The target is a Streptomyces protein of the septum formation family, or possibly one domain of it. Its site combines an exposed strand with a neighboring patch of helix and loop, where hydrophobic side chains lie among charged ones. All structures and outcomes here are predicted by a model, and none comes from an experiment.

The target sequence: MFALFLGAPGTGQAFAAADTDDIEVGDCFNTGAEIKAEAPAPLSVDIVPCEEPHQSEVFAVVTLPGGPYPGETKVIATADEKCRGRELFDYIGADPELPDTMRGYYYYPRPDNWADGDREISCFLADSAGPSTGSVRAATS

The starting binder, a minibinder of 82 residues: QVIIRFGDESLFDLFIDAAEAKYGIKIEEDNEEVKEAYEALKELIRRYRNGEISAEEFRREFKRLLAEFLEALERAREEREQ

Structure prediction before any mutation:
């Protein structure tokens, strides 16, 4: 079979770099740096298929109410609470394989992100042992 | 922006928190059957981390005990919903 120009620039990289507020549940992604606590968040992430090596897998995205910025302390407290909500259970399901080195993380909007319209907390998993392949999401069948 | 690690515990502990949120049940407080099933899971994990059982034995027993835990959660939720 011989494919000529049909217009799409698509390759195996249709998941181009995305802002952190463009992340969706089920996305797997890489950054240019190790995922660790207190690290600066990147401006964007490279979303990849979950069957390819990836640092992180998103299990929840929480949208905060509009209005004035609640304050960073309150945003962090909300993120801690919401990322511990039912979404992880729903995502992993009844037959989890739970690597001992896997940890939970989130991105949250700071005041300048909020001023730009960002209202999303993204909850994700990353393995301190290195990149993963495959998804922890419940078997779809 | 800054990446925050929530919780210092393993993914299992986060999964348990999520189960409490899903079922509306405090696993160590609200129901004795649920608490006992949870304690069995914790004991299995302790044994595995201490090298007392193989990874294959752990995976089999974990699936079994987790199923029992989830069934206990469902029963407890049904009792509370009347």
């Amino acid at each position: 079979m011989f494919a000529l120009f049909l217009g799409a620039p698509g390759t195996g990289q249709a998941f181009a770099a995305a802002d952190t507020d463009d992340i969706e549940v089920g996305d797997c992604f890489n950054t240019g740096a190790e995922i660790k606590a207190e690290a600066p968040a990147p401006l964007s992430v490279d979303i990849v298929p979950c069957e390819e090596p990836h640092q992180s897998e998103v299990f929840a995205v929480v949208t905060l109410p509009g209005g004035p910025y609640p304050g960073e302390t309150k945003v962090i407290a909300t993120a801690d609470e919401k990322c511990r909500g039912r979404e992880l259970f729903d995502y992993i399901g009844a037959d989890p394989e739970l690597p001992d080195t896997m940890r939970g993380y989130y991105y949250y909007p700071r005041p300048d992100n909020w001023a730009d319209g960002d209202r999303e907390i993204s909850c994700f998993l990353a393995d301190s042992a290195g990149p993963s392949t495959g998804s922890v999401r419940a078997a779809t069948s | 922006q800054v990446i925050i690690r929530f919780g210092d515990e393993s993914l299992f502990d986060l999964f348990i928190d999520a189960a409490e949120a899903k079922y509306g049940i405090k696993i160590e407080e609200d129901n004795e059957e649920v608490k006992e099933a949870y304690e069995a899971l914790k004991e299995l994990i302790r044994r595995y981390r201490n090298g007392e059982i193989s990874a294959e034995e752990f995976r089999r027993e974990f699936k079994r005990l987790l199923a029992e835990f989830l069934e206990a959660l469902e029963r407890a939720r049904e009792e509370r919903e009347q």

The binder's opening strand pairs with the target's G104 to Y106, while its first helix lies across target residues R84 to L98. Each candidate is compared with the baseline, the best design so far, and every substitution is made in the binder.

## Candidate 1: A21Y

A21, in the binder's first helix, rests against the target's G85 and R86. Is A21Y a gain, a loss or neutral for binding?

It is a large predicted loss, and no reliable complex emerges. Alanine lets a helix come close to its partner, so a tyrosine ring probably needs more room than this spot offers.

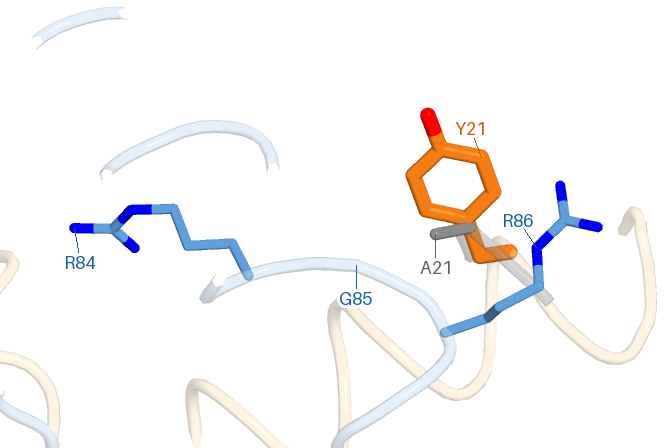
A21Y beside target R84, G85 and R86, with the old side chain gray, the new one orange and target residues blue. Dashes in these pictures mark polar contacts in a single prediction; the discussion ignores those that don't recur across predictions.

## Candidate 2: E9M + F12L + A21V

The binder's loop residue E9 grazes target R103, while in the first helix F12 contacts target L98 and A21 meets target G85 and R86. Would binding suffer with E9M + F12L + A21V?

Yes, it is predicted to suffer badly, with no convincing placement on the target. Crowding at position 21 may contribute, but the lost charge and lost aromatic ring are also suspects.

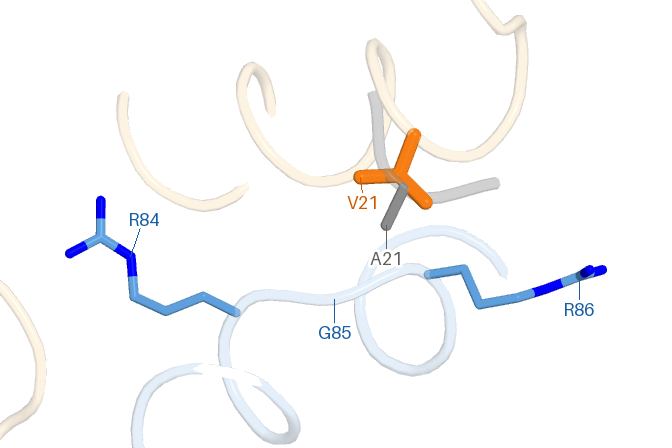
A21V with target R84, G85 and R86.

## Candidate 3: L70F

L70, in the binder's third helix, touches target F89 and A94. Does L70F bind more tightly than the baseline?

No, it is modelled as binding far less tightly. Phenylalanine touches the same residues, so the contacts do not explain the drop. Its rigid ring may fit less comfortably than leucine.

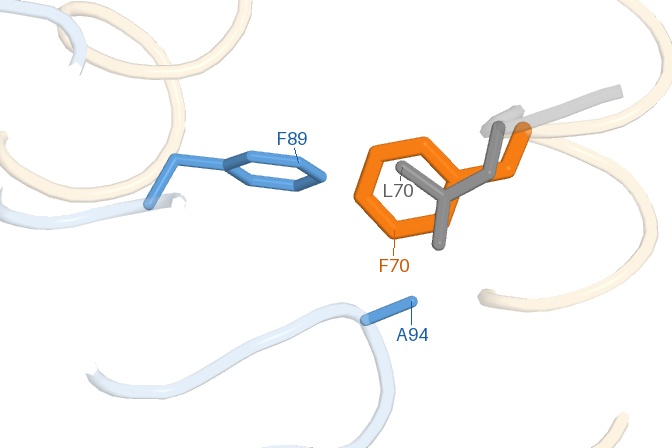
L70F next to target F89 and A94.

## Candidate 4: I3N

I3, on the binder's strand, lies against target I35, A41, Y105 and Y107 and makes backbone hydrogen bonds with target E38 and A39. Would you expect I3N to help the binder engage?

Yes, the prediction is that it helps, and I3N enters the baseline. Asparagine only brushes target A39 to A41, Y106 and Y107. Binder E9 gains a salt bridge with target R84, while binder Q1 loses its hydrogen bond to target D118 and binder V2 leaves target E38. The local contacts offer no clear reason, though a less hydrophobic strand may let the rest settle better.

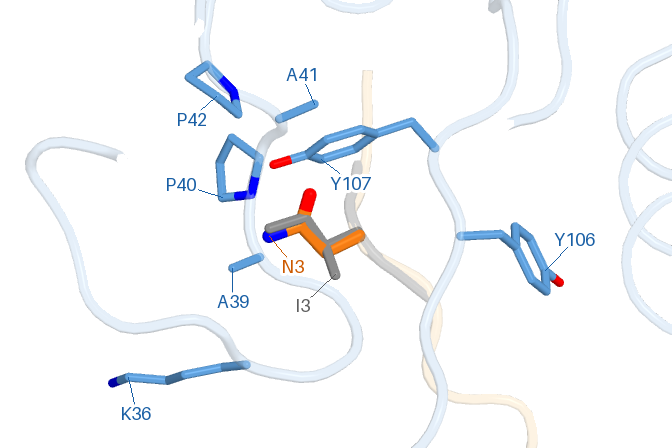
I3N among target K36, A39, P40, A41, Y106 and Y107.

## Candidate 5: E9L + F15V + L66I

Binder E9 now pairs with target R84. F15, in the first helix, contacts target F89, I92, P96 and L98, and L66, in the third, touches target P96. Does E9L + F15V + L66I count as a gain, a loss or neither?

The model gives a heavy loss and cannot place the binder with confidence. Leucine cannot form the salt bridge, and valine probably underfills the hydrophobic patch, but the effects cannot be separated.

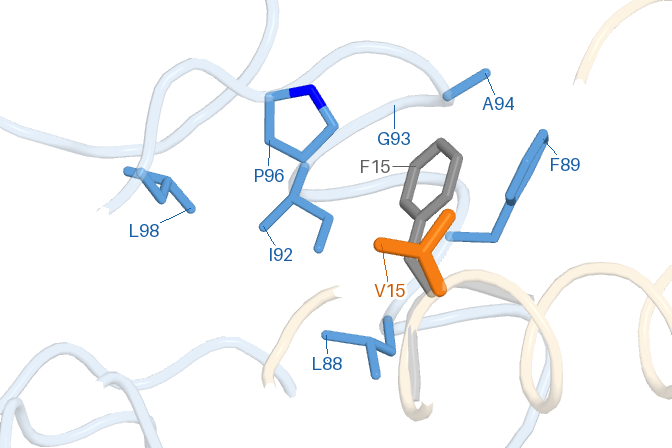
F15V with target L88, F89, I92, P96 and L98.

## Candidate 6: F15I + A19L

Binder F15 covers the target patch from F89 to L98, and A19, a helical turn later, sits against target F89. If F15I + A19L were made, would binding suffer?

Yes, severely in the prediction, which yields no dependable complex. Isoleucine may cover the patch poorly, leucine may crowd target F89, or both.

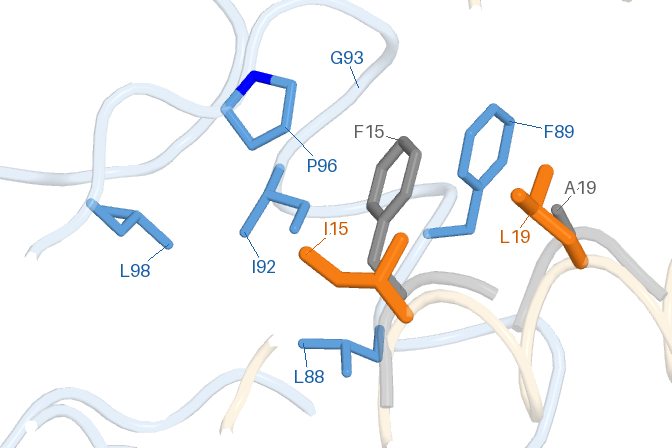
F15I + A19L near target L88, F89, I92, P96 and L98.

## Candidate 7: A40E

A40, in the binder's second helix, has no lasting contact with the target. Does A40E give a tighter binder than the baseline?

No, predicted binding is about as tight, and the baseline stands. Glutamate also stays clear of the target, and the helix presumably tolerates its charge.

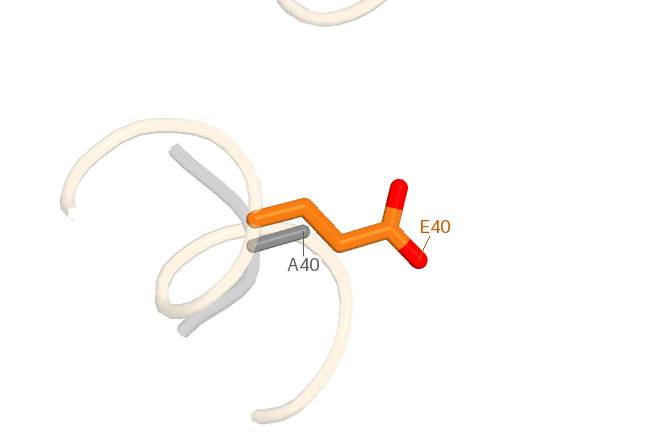
A40E, with no target residue near enough to draw.

## Candidate 8: I25E

I25, in a binder loop after the first helix, also makes no consistent target contact. Should I25E help engagement?

No, it is expected to hinder it greatly. Glutamate itself stays off the target. Binder Y48 gains a hydrogen bond to target D100, but binder R49 loses its salt bridge there and binder L11 leaves target I92. Isoleucine may support the binder's own fold in a way that a charged residue cannot.

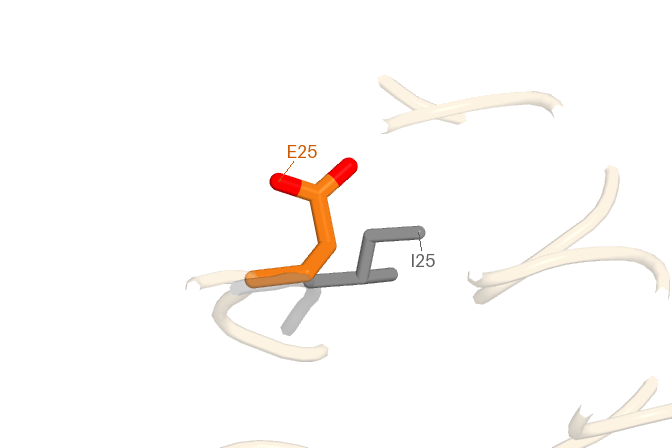
I25E, with no target residue within drawing distance.

## Candidate 9: R5H

R5, on the binder's strand, only skims target G104 and Y105. Would you call R5H a gain, a loss or neutral?

It is computed to be roughly neutral and is not kept. Histidine settles against target A37, R103 and Y105, while binder F6 loses touch with target R84. These shifts may offset each other.

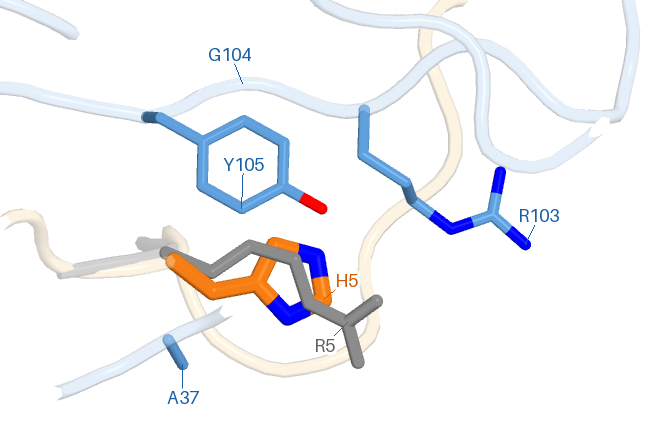
R5H beside target A37, R103, G104 and Y105.

## Candidate 10: F15E + A18V

In the binder's first helix, F15 contacts target F89, I92, P96 and L98, and A18 nestles against target R86, L88 and F89. Would F15E + A18V hurt binding?

Yes, the predicted damage is large, and no trustworthy arrangement appears. Burying a carboxylate among hydrophobic groups is costly, and valine may crowd the space that alanine fits. Either could be responsible.

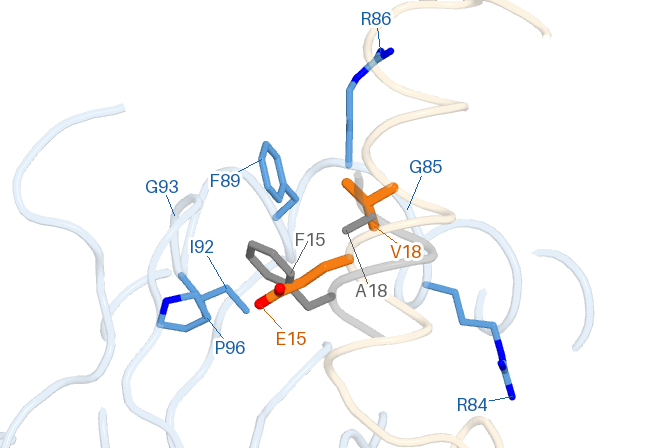
F15E + A18V with target R84, G85, R86, F89, I92 and P96.

## Candidate 11: D8F + L11F + R49K

The binder's loop residue D8 grazes target R103. L11, in the first helix, contacts target I92, L98, M102 and L125, and R49, in the second, forms a salt bridge with target D100. Does D8F + L11F + R49K bind more tightly than the baseline?

No, far less tightly by the prediction. Binder F8 reaches target R84 and makes a backbone hydrogen bond to target R103, and binder F11 adds target P96, but binder K49 hardly reaches target D100. Binder F6 and E9 both lose target R84, and binder F12 loses target L98. The new rings may displace useful neighbors, and the lost salt bridges may add to the cost.

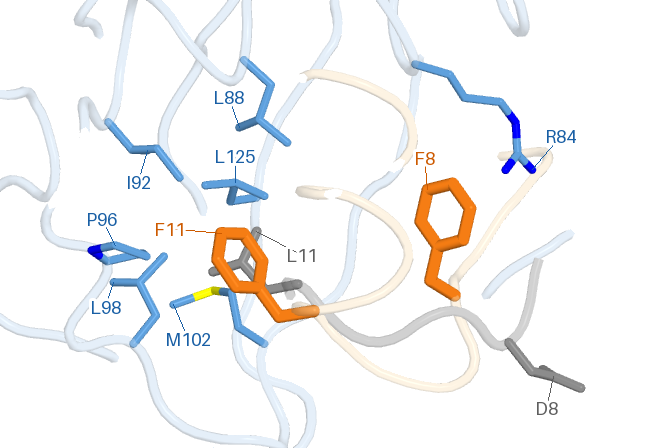
D8F + L11F among target R84, I92, P96, L98, M102 and L125.

## Candidate 12: S10Y + A21S + L70F

The binder's loop residue S10 brushes target M102 and R103. Binder A21 meets target G85 and R86, and binder L70 meets target F89 and A94. Would you expect S10Y + A21S + L70F to aid engagement?

No, it should hinder it sharply, and the model finds no credible complex. L70F is already unfavorable alone and could account for this, so we learn little about the other substitutions.

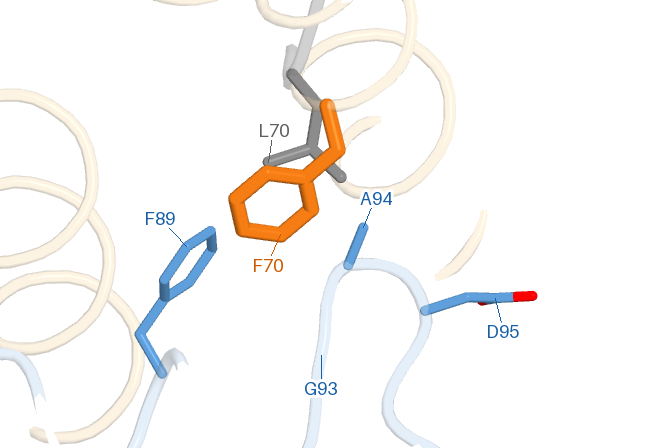
L70F near target F89, G93, A94 and D95.

## Candidate 13: F6L + F15Y

F6, just past the binder's strand, contacts target C83, R84 and G104 to Y106, with a backbone hydrogen bond to R84. Binder F15 covers target F89, I92, P96 and L98. Is F6L + F15Y a gain, a loss or neutral?

It is a predicted gain, and both substitutions join I3N in the baseline. Binder L6 retains only target Y105. Binder Y15 keeps the hydrophobic contacts and adds a hydrogen bond to the backbone of target G93. Binder F12, L14 and K22 gain contacts with target D100, R84 and D90 respectively, although binder A21 leaves target R86 and the salt bridge from binder R49 breaks. A ring that both covers the patch and bonds at its rim is a plausible explanation, but neither substitution is tested alone.

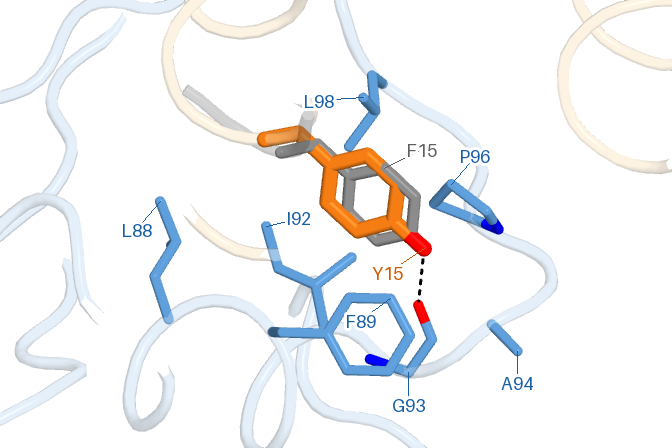
F15Y with target F89, I92, G93, P96 and L98.

## Candidate 14: I25E

In the new baseline, the binder's I25 still has no regular target contact. Would binding suffer from I25E here?

Yes, the predicted penalty is again large. Glutamate remains off the target. Binder L11 gains target L88, but binder V2 loses target Y108 and binder K22 no longer rests against target D90. A repeated penalty without direct contact supports a structural role for isoleucine.

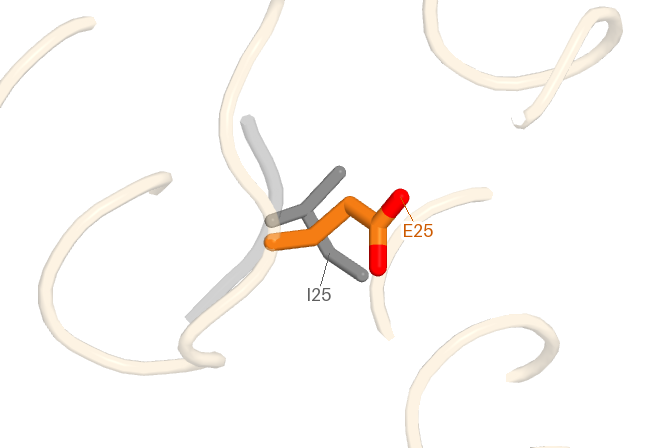
I25E in the updated baseline, with no target residue close enough to show.

## Candidate 15: R5P + K22Y

Binder R5 now forms a salt bridge with target E38, touches target I76 and pairs its backbone with target Y106. K22, in the binder's first helix, lies against target R86, F89 and D90, forming a salt bridge with D90. Does R5P + K22Y bind more tightly?

No, it is modelled as about equally tight, so the baseline stays. Binder P5 rests on target Y105, and binder Y22 keeps lysine's neighbors without the salt bridge. Binder Q1 and L11 lose backbone hydrogen bonds, while L6 gains one to target R84, and binder A18 and A21 gain target R86. Removing a positive charge beside that arginine may help balance the losses.

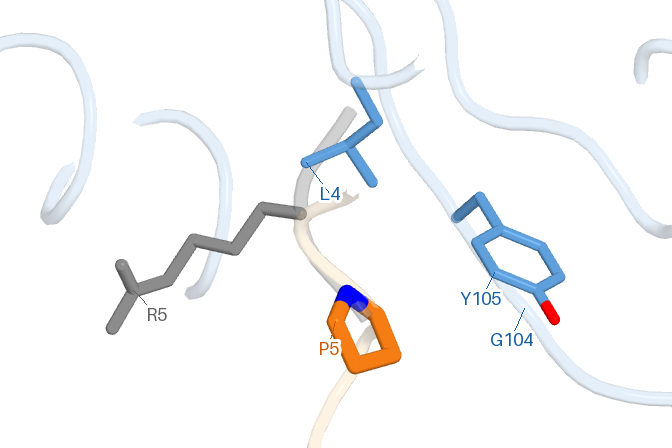
R5P with target L4, G104 and Y105, the old binder laid onto the new pose.

## Candidate 16: I4G + A55K + L66I

I4, on the binder's strand, now pairs its backbone with target E38 and A39 and contacts target A41, Y105 and Y107. In the third helix, A55 stays off the target and L66 touches target P96. Would you expect I4G + A55K + L66I to help?

Yes, it is predicted to help, and all three are carried forward. Binder G4 pairs with the backbone of target Y106, K55 just reaches target D100, and I66 keeps target P96. Binder L6 and D17 gain contact with target D80 and R84 respectively. Glycine may let the strand shift its alignment, and lysine may suit the nearby acid, but no substitution can be credited individually.

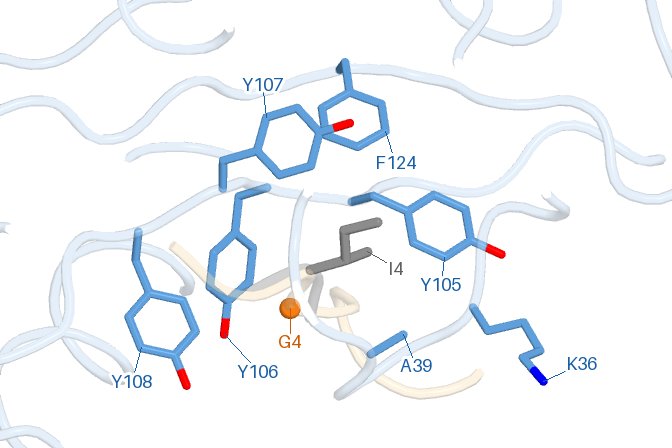
I4G among target K36, A39, Y105, Y106, Y107 and Y108.

## Candidate 17: A21V

Binder A21 now rests against target G85 alone. Is A21V by itself a gain, a loss or neutral?

It is a predicted loss and is not kept. Valine still touches target G85. Binder Q1 gains a hydrogen bond to target T20 and binder L6 gains target R84, but binder D17 stops resting on R84 and binder A18 loses its backbone hydrogen bond there. The branched side chain probably nudges the helix away.

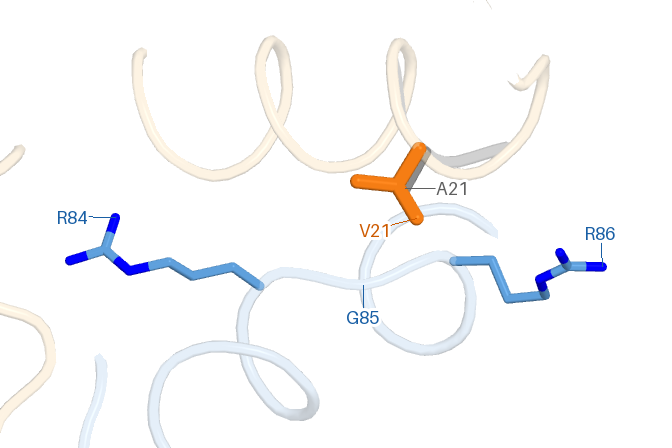
A21V beside target R84, G85 and R86.

## What the target wants

The best design is candidate 16, carrying I3N + I4G + F6L + F15Y + A55K + L66I. It is predicted to bind far better than the start, with a confidently modelled interface.

Its sequence: QVNGRLGDESLFDLYIDAAEAKYGIKIEEDNEEVKEAYEALKELIRRYRNGEISKEEFRREFKRLIAEFLEALERAREEREQ

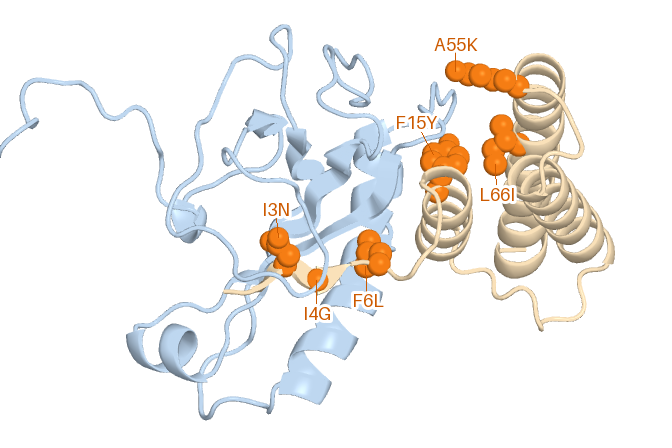
The final complex, with the target pale blue, the binder pale orange and side chains that differ from the start as orange spheres.

The predictions favor a binder strand held largely through its backbone, with V2, G4 and the adjoining L6 pairing with target Y108, Y106 and G104, and N3 with target E38 and A39. Large hydrophobic side chains appear unnecessary at binder positions 3 and 4, and position 5 tolerates variety.

On the target's hydrophobic patch, they favor an aromatic ring at binder position 15, where tyrosine also bonds to target G93. Around it, binder L11, F12, F62, I66 and L70 cover target F89, A94, P96, L98, M102 and L125. At the edge, binder E9 and D17 pair with target R84, K22 with target D90, and K63 with target D95, though these salt bridges are not tested singly.

The predictions favor keeping alanine at binder position 21 and, on weaker evidence from combined substitutions, at 18 and 19. They argue against bulk at 21, phenylalanine at 70 and glutamate in place of I25, even though that residue has no steady target contact. Every candidate that removes the ring at position 15 also fares much worse, always alongside other changes, so the favored choice is to keep it aromatic.